Researcher: The target is an AlpA family transcriptional regulator from Rhodobacterales: MARQKEKLAVTEREAAAMLSLPCGEFARLVSTGALPRPVTIGRKHKRWTVEALRAVLTGALIEEDEFEP

The starting nanobody, numbered sequentially along its chain: QVQLVESGGGLVQPGGSLRLSCAASGFTLPIGTFAWFRQAPGKEREGVSWLIIAIRLITYVDSVKDRFTISRHNANNTVYLQMNMLKPEDTAIYYCAALTVRDTPYTFTPEMYWGQGTQVTVSS

Predicted starting complex, target first:
């Protein structure tokens, strides 16, 4: 298929595991704004994009936004 | 060859301090996170401290907050864990860990690399 990528979005538990953080600590850091916020699907289902989690670890996309609020 | 080498463990009295060091070498993929984990006898390995480099985020498990400090020496890719006010409950093998990320748009596979561990014993 044209896309060979992994899942585009993951659950909270999956997101925390990808960053090697305890789920409670991941949630706390999201609530303080230190980690990316989820997208909401159908008003109830919170998901984190894999791209946002990758950017956390690599710094891609995030650094360009830091200087121009 | 990827290596993480811990040092600085030992025996210390309650209330004492130790500084662990972890030297990373041989990595060809970017390191996104340095972390310290520990495993006490009869318990599962647990995370202690994390440094997410790109976003300059430092966090700790609640039981060590205000006592432990993670830091990084940028020039030599060495990470430290300063442990103050040590308690017998802190007795464990401490492991340095590095979380790498393959930087491709079609794969997000964070891989965790581990050191051999260094023993920290807090005994009265």
């Amino acid at each position: 298929m044209a896309r060979q990528k992994e899942k585009l979005a993951v659950t909270e538990r999956e997101a925390a595991a990808m960053l090697s953080l305890p789920c409670g600590e991941f949630a706390r850091l999201v609530s303080t704004g230190a980690l990316p916020r989820p997208v909401t699907i159908g008003r109830k289902h919170k998901r984190w994009t894999v791209e946002a989690l990758r950017a956390v670890l690599t710094g891609a996309l995030i650094e360009e936004d830091e200087f121009e609020p | 060859q990827v290596q993480l080498v811990e040092s600085g463990g030992g025996l210390v009295q309650p209330g004492g301090s130790l500084r662990l060091s972890c030297a990373a070498s041989g990595f060809t993929l970017p390191i996104g996170t340095f972390a310290w984990f520990r495993q006490a006898p009869g318990k599962e390995r647990e995370g202690v401290s994390w440094l997410i480099i790109a976003i300059r985020l430092i966090t700790y498990v609640d039981s060590v907050k205000d006592r432990f400090t993670i830091s990084r020496h940028n020039a030599n890719n060495t990470v430290y864990l300063q442990m103050n006010m040590l308690k017998p409950e802190d007795t464990a093998i401490y492991y340095c860990a590095a979380l790498t990320v393959r930087d491709t748009p079609y794969t997000f596979t964070p891989e965790m690399y581990w050191g051999q561990g260094t023993q920290v014993t807090v005994s009265s």

Modeller: All structures and binding effects here are computed, not measured.

Researcher: What is the verdict on isoleucine in place of the binder's Thr59 and histidine in place of Tyr106? Thr59 hydrogen-bonds to target Glu25 and Arg28; Tyr106 pairs backbones with target Glu6.

Modeller: Predicted to be detrimental, with no reliable pose. Isoleucine lacks threonine's hydrogen-bonding hydroxyl, but either mutation could be responsible.

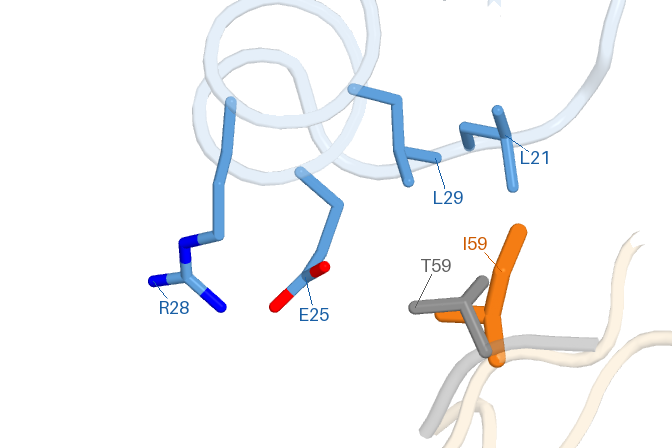
Isoleucine in place of Thr59 near target Glu25 and Arg28, with old side chains gray, new orange and target residues blue. Dashes in these pictures mark polar contacts in a single prediction; the discussion ignores those that don't recur across predictions.

Researcher: What would you anticipate from arginine in place of Gly32, aspartate in place of Thr59 and alanine in place of Val101? Gly32 grazes target Leu57; Val101 rests against target Leu57 and Thr58.

Modeller: A steep predicted decline, without a dependable pose. Aspartate may repel target Glu25, while alanine offers less nonpolar surface.

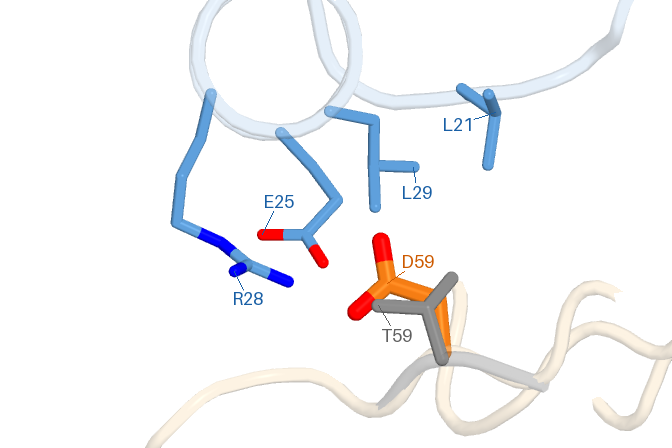
Aspartate in place of Thr59, overlaid on the starting pose near target Glu25 and Arg28.

Researcher: What is the expected effect of proline in place of Gly32 and phenylalanine in place of Tyr106?

Modeller: Expected to diminish binding greatly, leaving placement uncertain. Phenylalanine could keep the backbone bond, so I suspect proline strains CDR1.

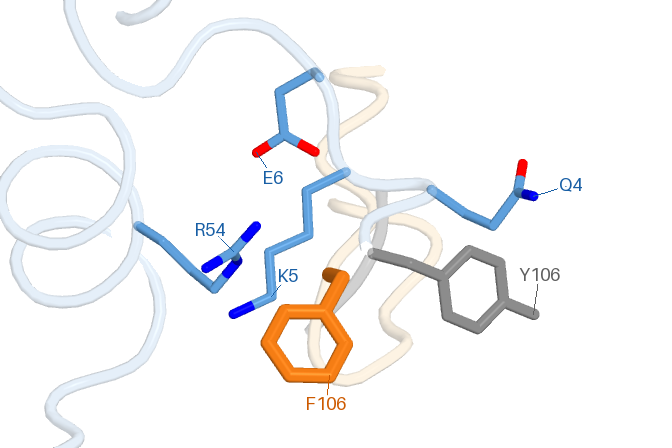
Phenylalanine in place of Tyr106, overlaid on the starting pose near target Lys5 and Glu6.

Researcher: Does tyrosine in place of Phe108 make the binder stick better? That CDR3 ring nestles among target Met18, Val50, Leu53, Arg54 and Leu57.

Modeller: No, predicted binding is much worse, and no convincing pose emerges. This largely nonpolar patch may accommodate the added hydroxyl poorly.

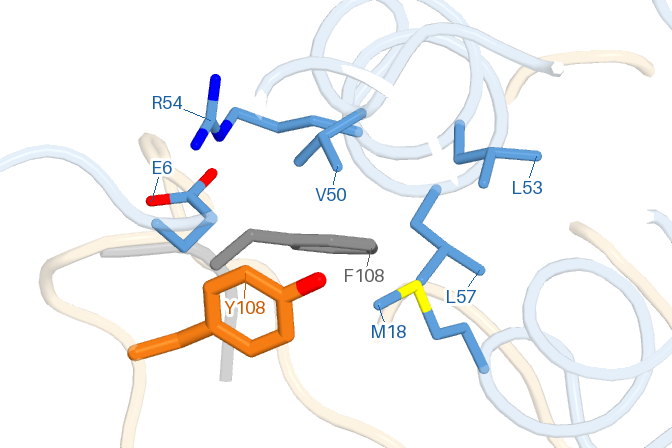
Tyrosine in place of Phe108, overlaid on the starting pose near target Met18, Val50 and Arg54.

Researcher: Is the target held less tightly with tryptophan in place of Thr33, serine in place of Tyr106 and isoleucine in place of Phe108? Thr33 only brushes target Leu57.

Modeller: Yes, far less tightly in the prediction, with no trustworthy pose. Tryptophan may crowd the interface, though two aromatic rings also disappear.

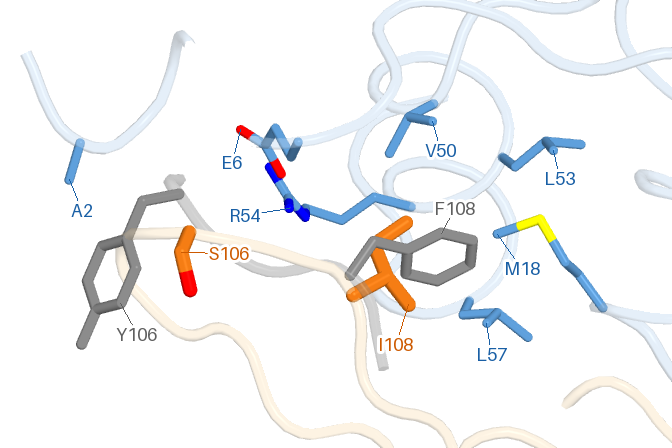
Isoleucine in place of Phe108 and serine in place of Tyr106, near target Glu6, Met18 and Arg54.

Researcher: Is the binder better with phenylalanine in place of Gly32, leucine in place of Trp50 and tyrosine in place of Arg56? Trp50 hydrogen-bonds to target Ser20's backbone and lies against Leu21 and Pro22; Arg56 has no stable contact.

Modeller: No, it is predicted to be much worse and cannot be placed reliably. Leucine cannot donate tryptophan's hydrogen bond, one possible cause.

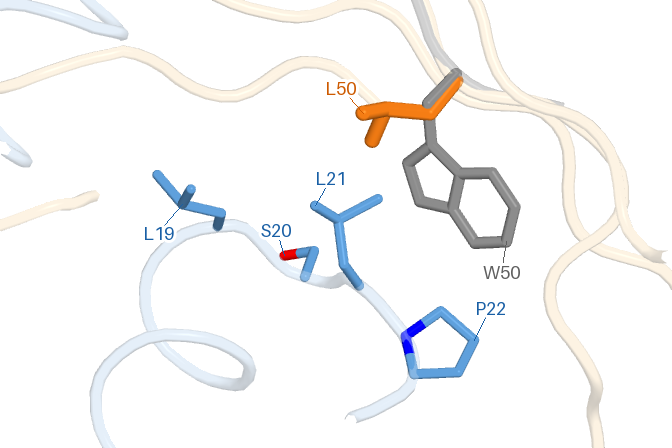
Leucine in place of Trp50, overlaid on the starting pose near target Ser20, Leu21 and Pro22.

Researcher: Your verdict on tryptophan in place of both Thr33 and Pro105? The proline skims target Lys5.

Modeller: Strongly detrimental by prediction, with the pose unresolved. Both variants with Trp33 fare badly, suggesting limited room, though neither isolates it.

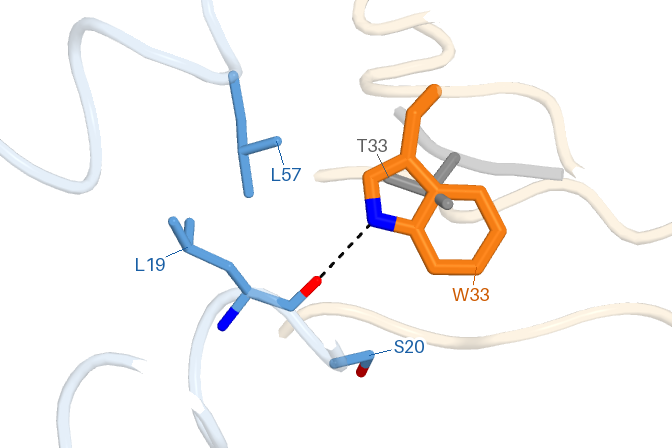
Tryptophan in place of Thr33 near target Leu19, Ser20 and Leu57.

Researcher: What do you anticipate from tyrosine in place of Ile52 and methionine in place of Thr104? Ile52 leans on target Val56; Thr104 grazes target Arg54.

Modeller: A large predicted decline, with no credible pose. Tyrosine may push a hydroxyl among nonpolar residues, but methionine could contribute.

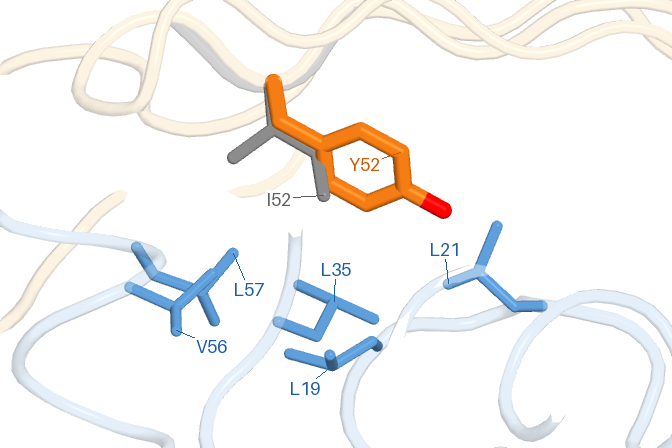
Tyrosine in place of Ile52, overlaid on the starting pose near target Leu19, Leu21 and Val56.

Researcher: What should serine in place of Thr33, beside target Leu57, do alone?

Modeller: It is expected to enhance binding, so this variant becomes the template for further mutations. Serine still just brushes target Leu57, so contacts don't explain the gain.

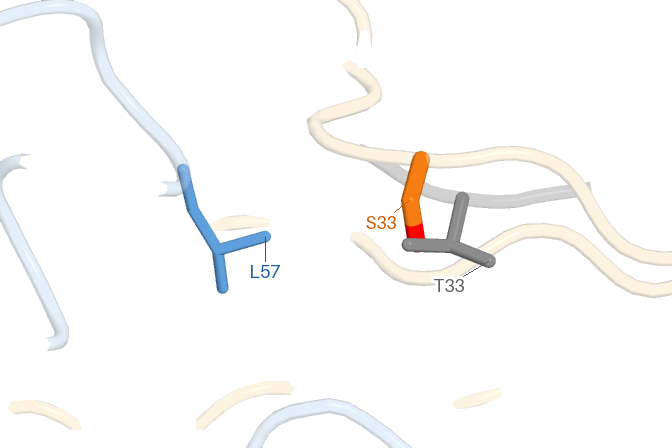
Serine in place of Thr33 beside target Leu57.

Researcher: Does binding improve with arginine in place of Gly32, serine in place of Arg56 and glutamate in place of Asp103? Asp103 forms a salt bridge with target Arg54.

Modeller: No, predicted binding is worse. Glutamate keeps the bridge, Ser56 makes no lasting contact, and Arg32 reaches target Leu57 and Thr58. However, Val101 loses target Thr58 and Phe108 loses target Leu53, perhaps because arginine displaces CDR3.

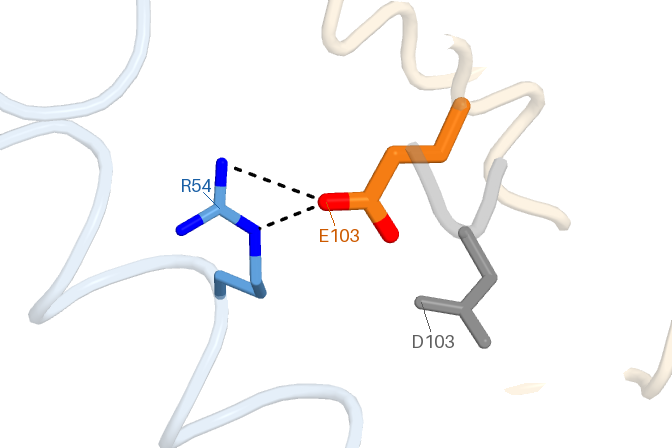
Glutamate in place of Asp103 beside target Arg54.

Researcher: Does the grip loosen with phenylalanine in place of Ile52, at target Val56, and isoleucine in place of Thr109, which lacks stable contacts?

Modeller: No, it is predicted to tighten, making this the template. Phe52 spans target Leu19, Leu21, Val56 and Leu57, and the binder's own Leu57 gains target Ala34. Ile109 makes no steady contact, so a ring filling this hydrophobic patch is the likelier cause, though untested alone.

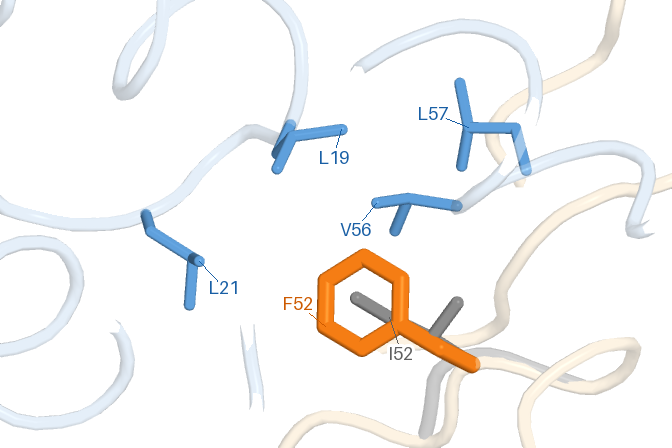
Phenylalanine in place of Ile52 among target Leu19, Leu21, Val56 and Leu57.

Researcher: Do arginine in place of Pro30, aspartate in place of Arg102 and glycine in place of Phe108 make a better binder? Of the three, only Phe108 steadily touches the target, around Met18 and Arg54.

Modeller: No, a far worse one by prediction, lacking a reliable pose. Ring removal, charge reversal and proline loss cannot be separated here.

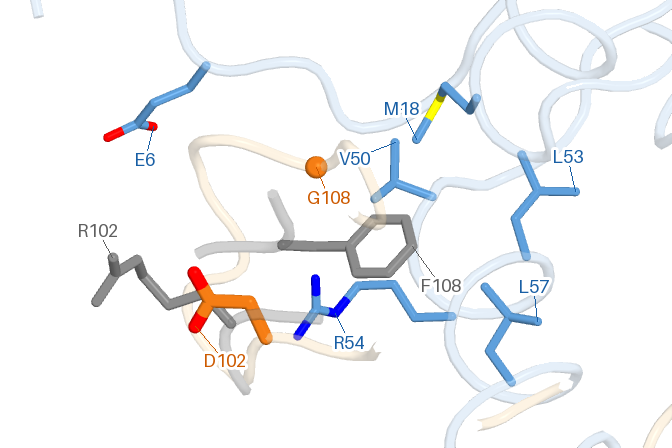
Glycine in place of Phe108 and aspartate in place of Arg102, near target Met18 and Arg54.

Researcher: What is the verdict on tyrosine in place of Phe34, arginine in place of Ile55 and glycine in place of Phe108? Phe34 has no stable contact; Ile55 touches target Val56.

Modeller: Predicted to be beneficial, and this becomes the template. Tyr34 makes no lasting contact, Arg55 keeps target Val56, and binder Ala54 loses target Thr58. The backbones of Gly108 and Arg102 now hydrogen-bond to target Arg54, which may offset the missing ring.

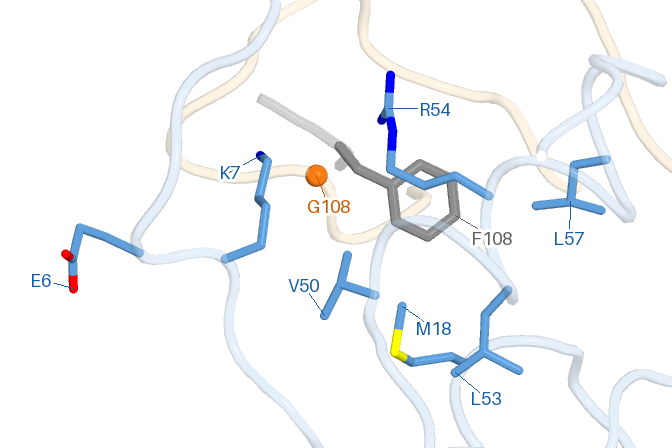
Glycine in place of Phe108 near target Met18, Val50 and Arg54.

Researcher: What would you anticipate from threonine in place of Pro105 and glutamate in place of Tyr106? Neither steadily contacts the target in this template.

Modeller: Essentially no predicted change, so the template stays. Trp50 gains contact with target Ser20, but neither new residue engages, probably explaining the tolerance.

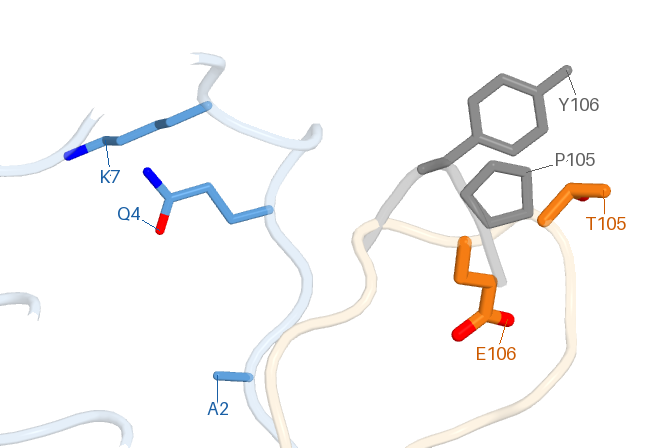
Glutamate in place of Tyr106 and threonine in place of Pro105, with target Ala2, Gln4 and Lys7.

Researcher: What is expected from tyrosine in place of Gly32, which still grazes target Leu57?

Modeller: Greatly diminished predicted binding. Tyrosine presses against target Leu57 and Thr58, and Arg55 bonds to target Ala55's backbone. But Phe52 loses target Val56, Val101 loses target Thr58, and Arg102 loses its bond to target Arg54. Bulk here seems to dislodge neighbouring contacts.

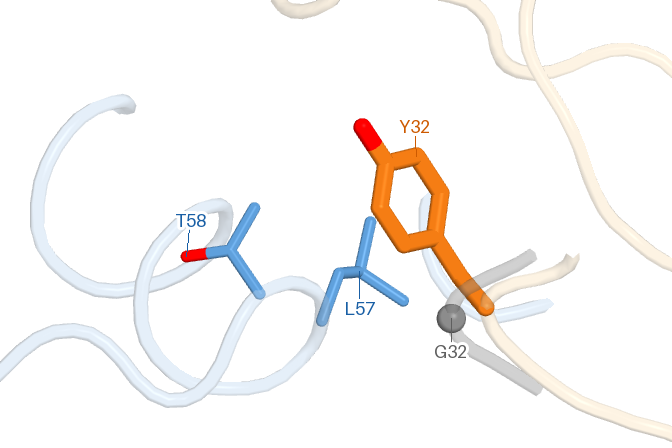
Tyrosine in place of Gly32 beside target Leu57 and Thr58.

Researcher: Does it stick better with isoleucine in place of Thr59, tryptophan in place of Leu99 and valine in place of Ile109? Thr59 bonds to target Glu25 and Arg28, Leu99 contacts target Leu19, and Ile109 skims target Met18.

Modeller: No, modelled binding is much worse. The pose shifts: Trp99 meets target Ser20 and Leu57, Val109 meets target Met18, and Ser33 bonds to target Leu57. Ile59 still packs but forfeits both hydrogen bonds, while Trp50, Phe52 and binder Leu57 each lose an interaction. The new contacts apparently cannot compensate.

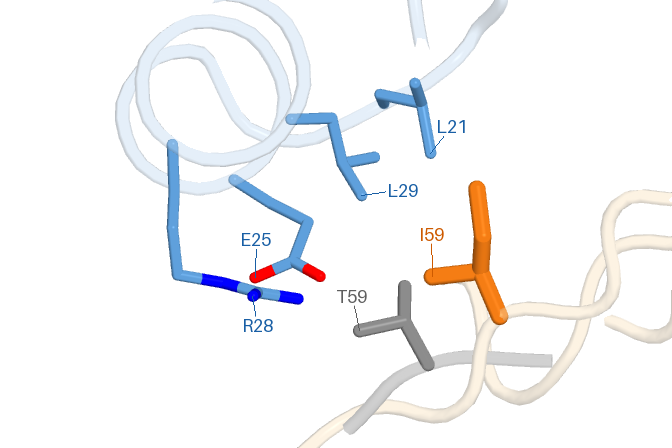
Isoleucine in place of Thr59 near target Leu21, Glu25, Arg28 and Leu29.

Researcher: Is binding looser with isoleucine back in place of Arg55, against target Val56?

Modeller: Yes, far looser by prediction, without a dependable pose. Arginine therefore matters in this template, although both residues can touch target Val56 and contacts don't explain why.

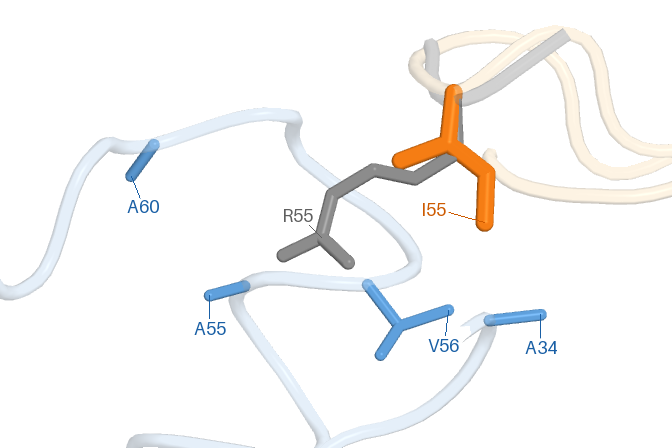
Isoleucine in place of Arg55, overlaid on the template's pose near target Ala55 and Val56.

Researcher: Do alanine in place of Ser33, aspartate in place of Leu99 and leucine in place of Pro110 improve the binder? Ser33 brushes target Leu57, Leu99 contacts target Leu19, and Pro110 rests on target Met18 and Leu57.

Modeller: No, it is predicted to be much worse, with no convincing pose. Burying a charge beside target Leu19 is a plausible cause, though not isolated.

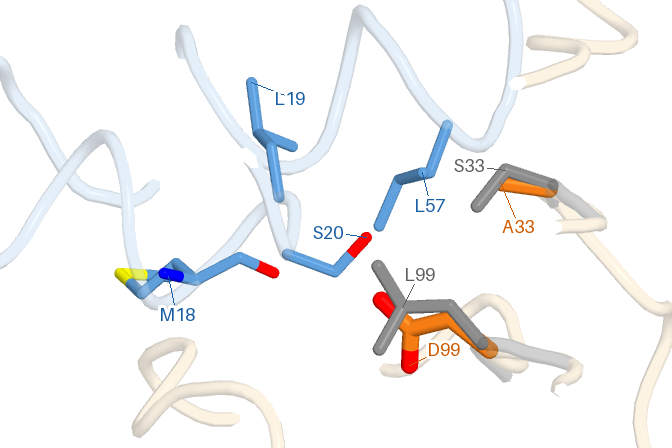
Aspartate in place of Leu99 and alanine in place of Ser33, overlaid on the template's pose near target Leu19 and Leu57.

Researcher: Which design is best overall?

Modeller: The template carrying Ser33, Tyr34, Phe52, Arg55, Gly108 and Ile109. Its predicted binding is far better than the start's, with moderate confidence in the interface.

Its sequence is: QVQLVESGGGLVQPGGSLRLSCAASGFTLPIGSYAWFRQAPGKEREGVSWLFIARRLITYVDSVKDRFTISRHNANNTVYLQMNMLKPEDTAIYYCAALTVRDTPYTGIPEMYWGQGTQVTVSS

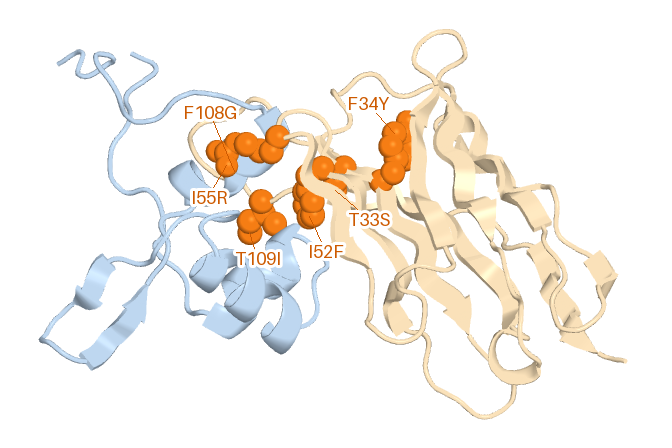
The final complex, with the target pale blue, the binder pale orange and mutated side chains as orange spheres.

Researcher: What does this target want from a binder?

Modeller: The predictions favor nonpolar side chains over the target's Met18, Leu19, Leu21, Val56 and Leu57, supplied by Phe52, Leu99, Val101 and Pro110, with binder Leu57 covering target Leu29, Ala34 and Leu35. They favor hydrogen bonds around that core: Trp50 to target Ser20, Thr59 to target Glu25 and Arg28, and the backbones of Arg102 and Gly108 to target Arg54. Gly108 is supported only alongside Tyr34 and Arg55, and that arginine should stay.

They also favor glycine at binder position 32 and serine at 33. Avoid bulk there, tyrosine at 108 and, on evidence from combined mutations only, tyrosine at 52, aspartate or tryptophan at 99, and losing Thr59's hydroxyl.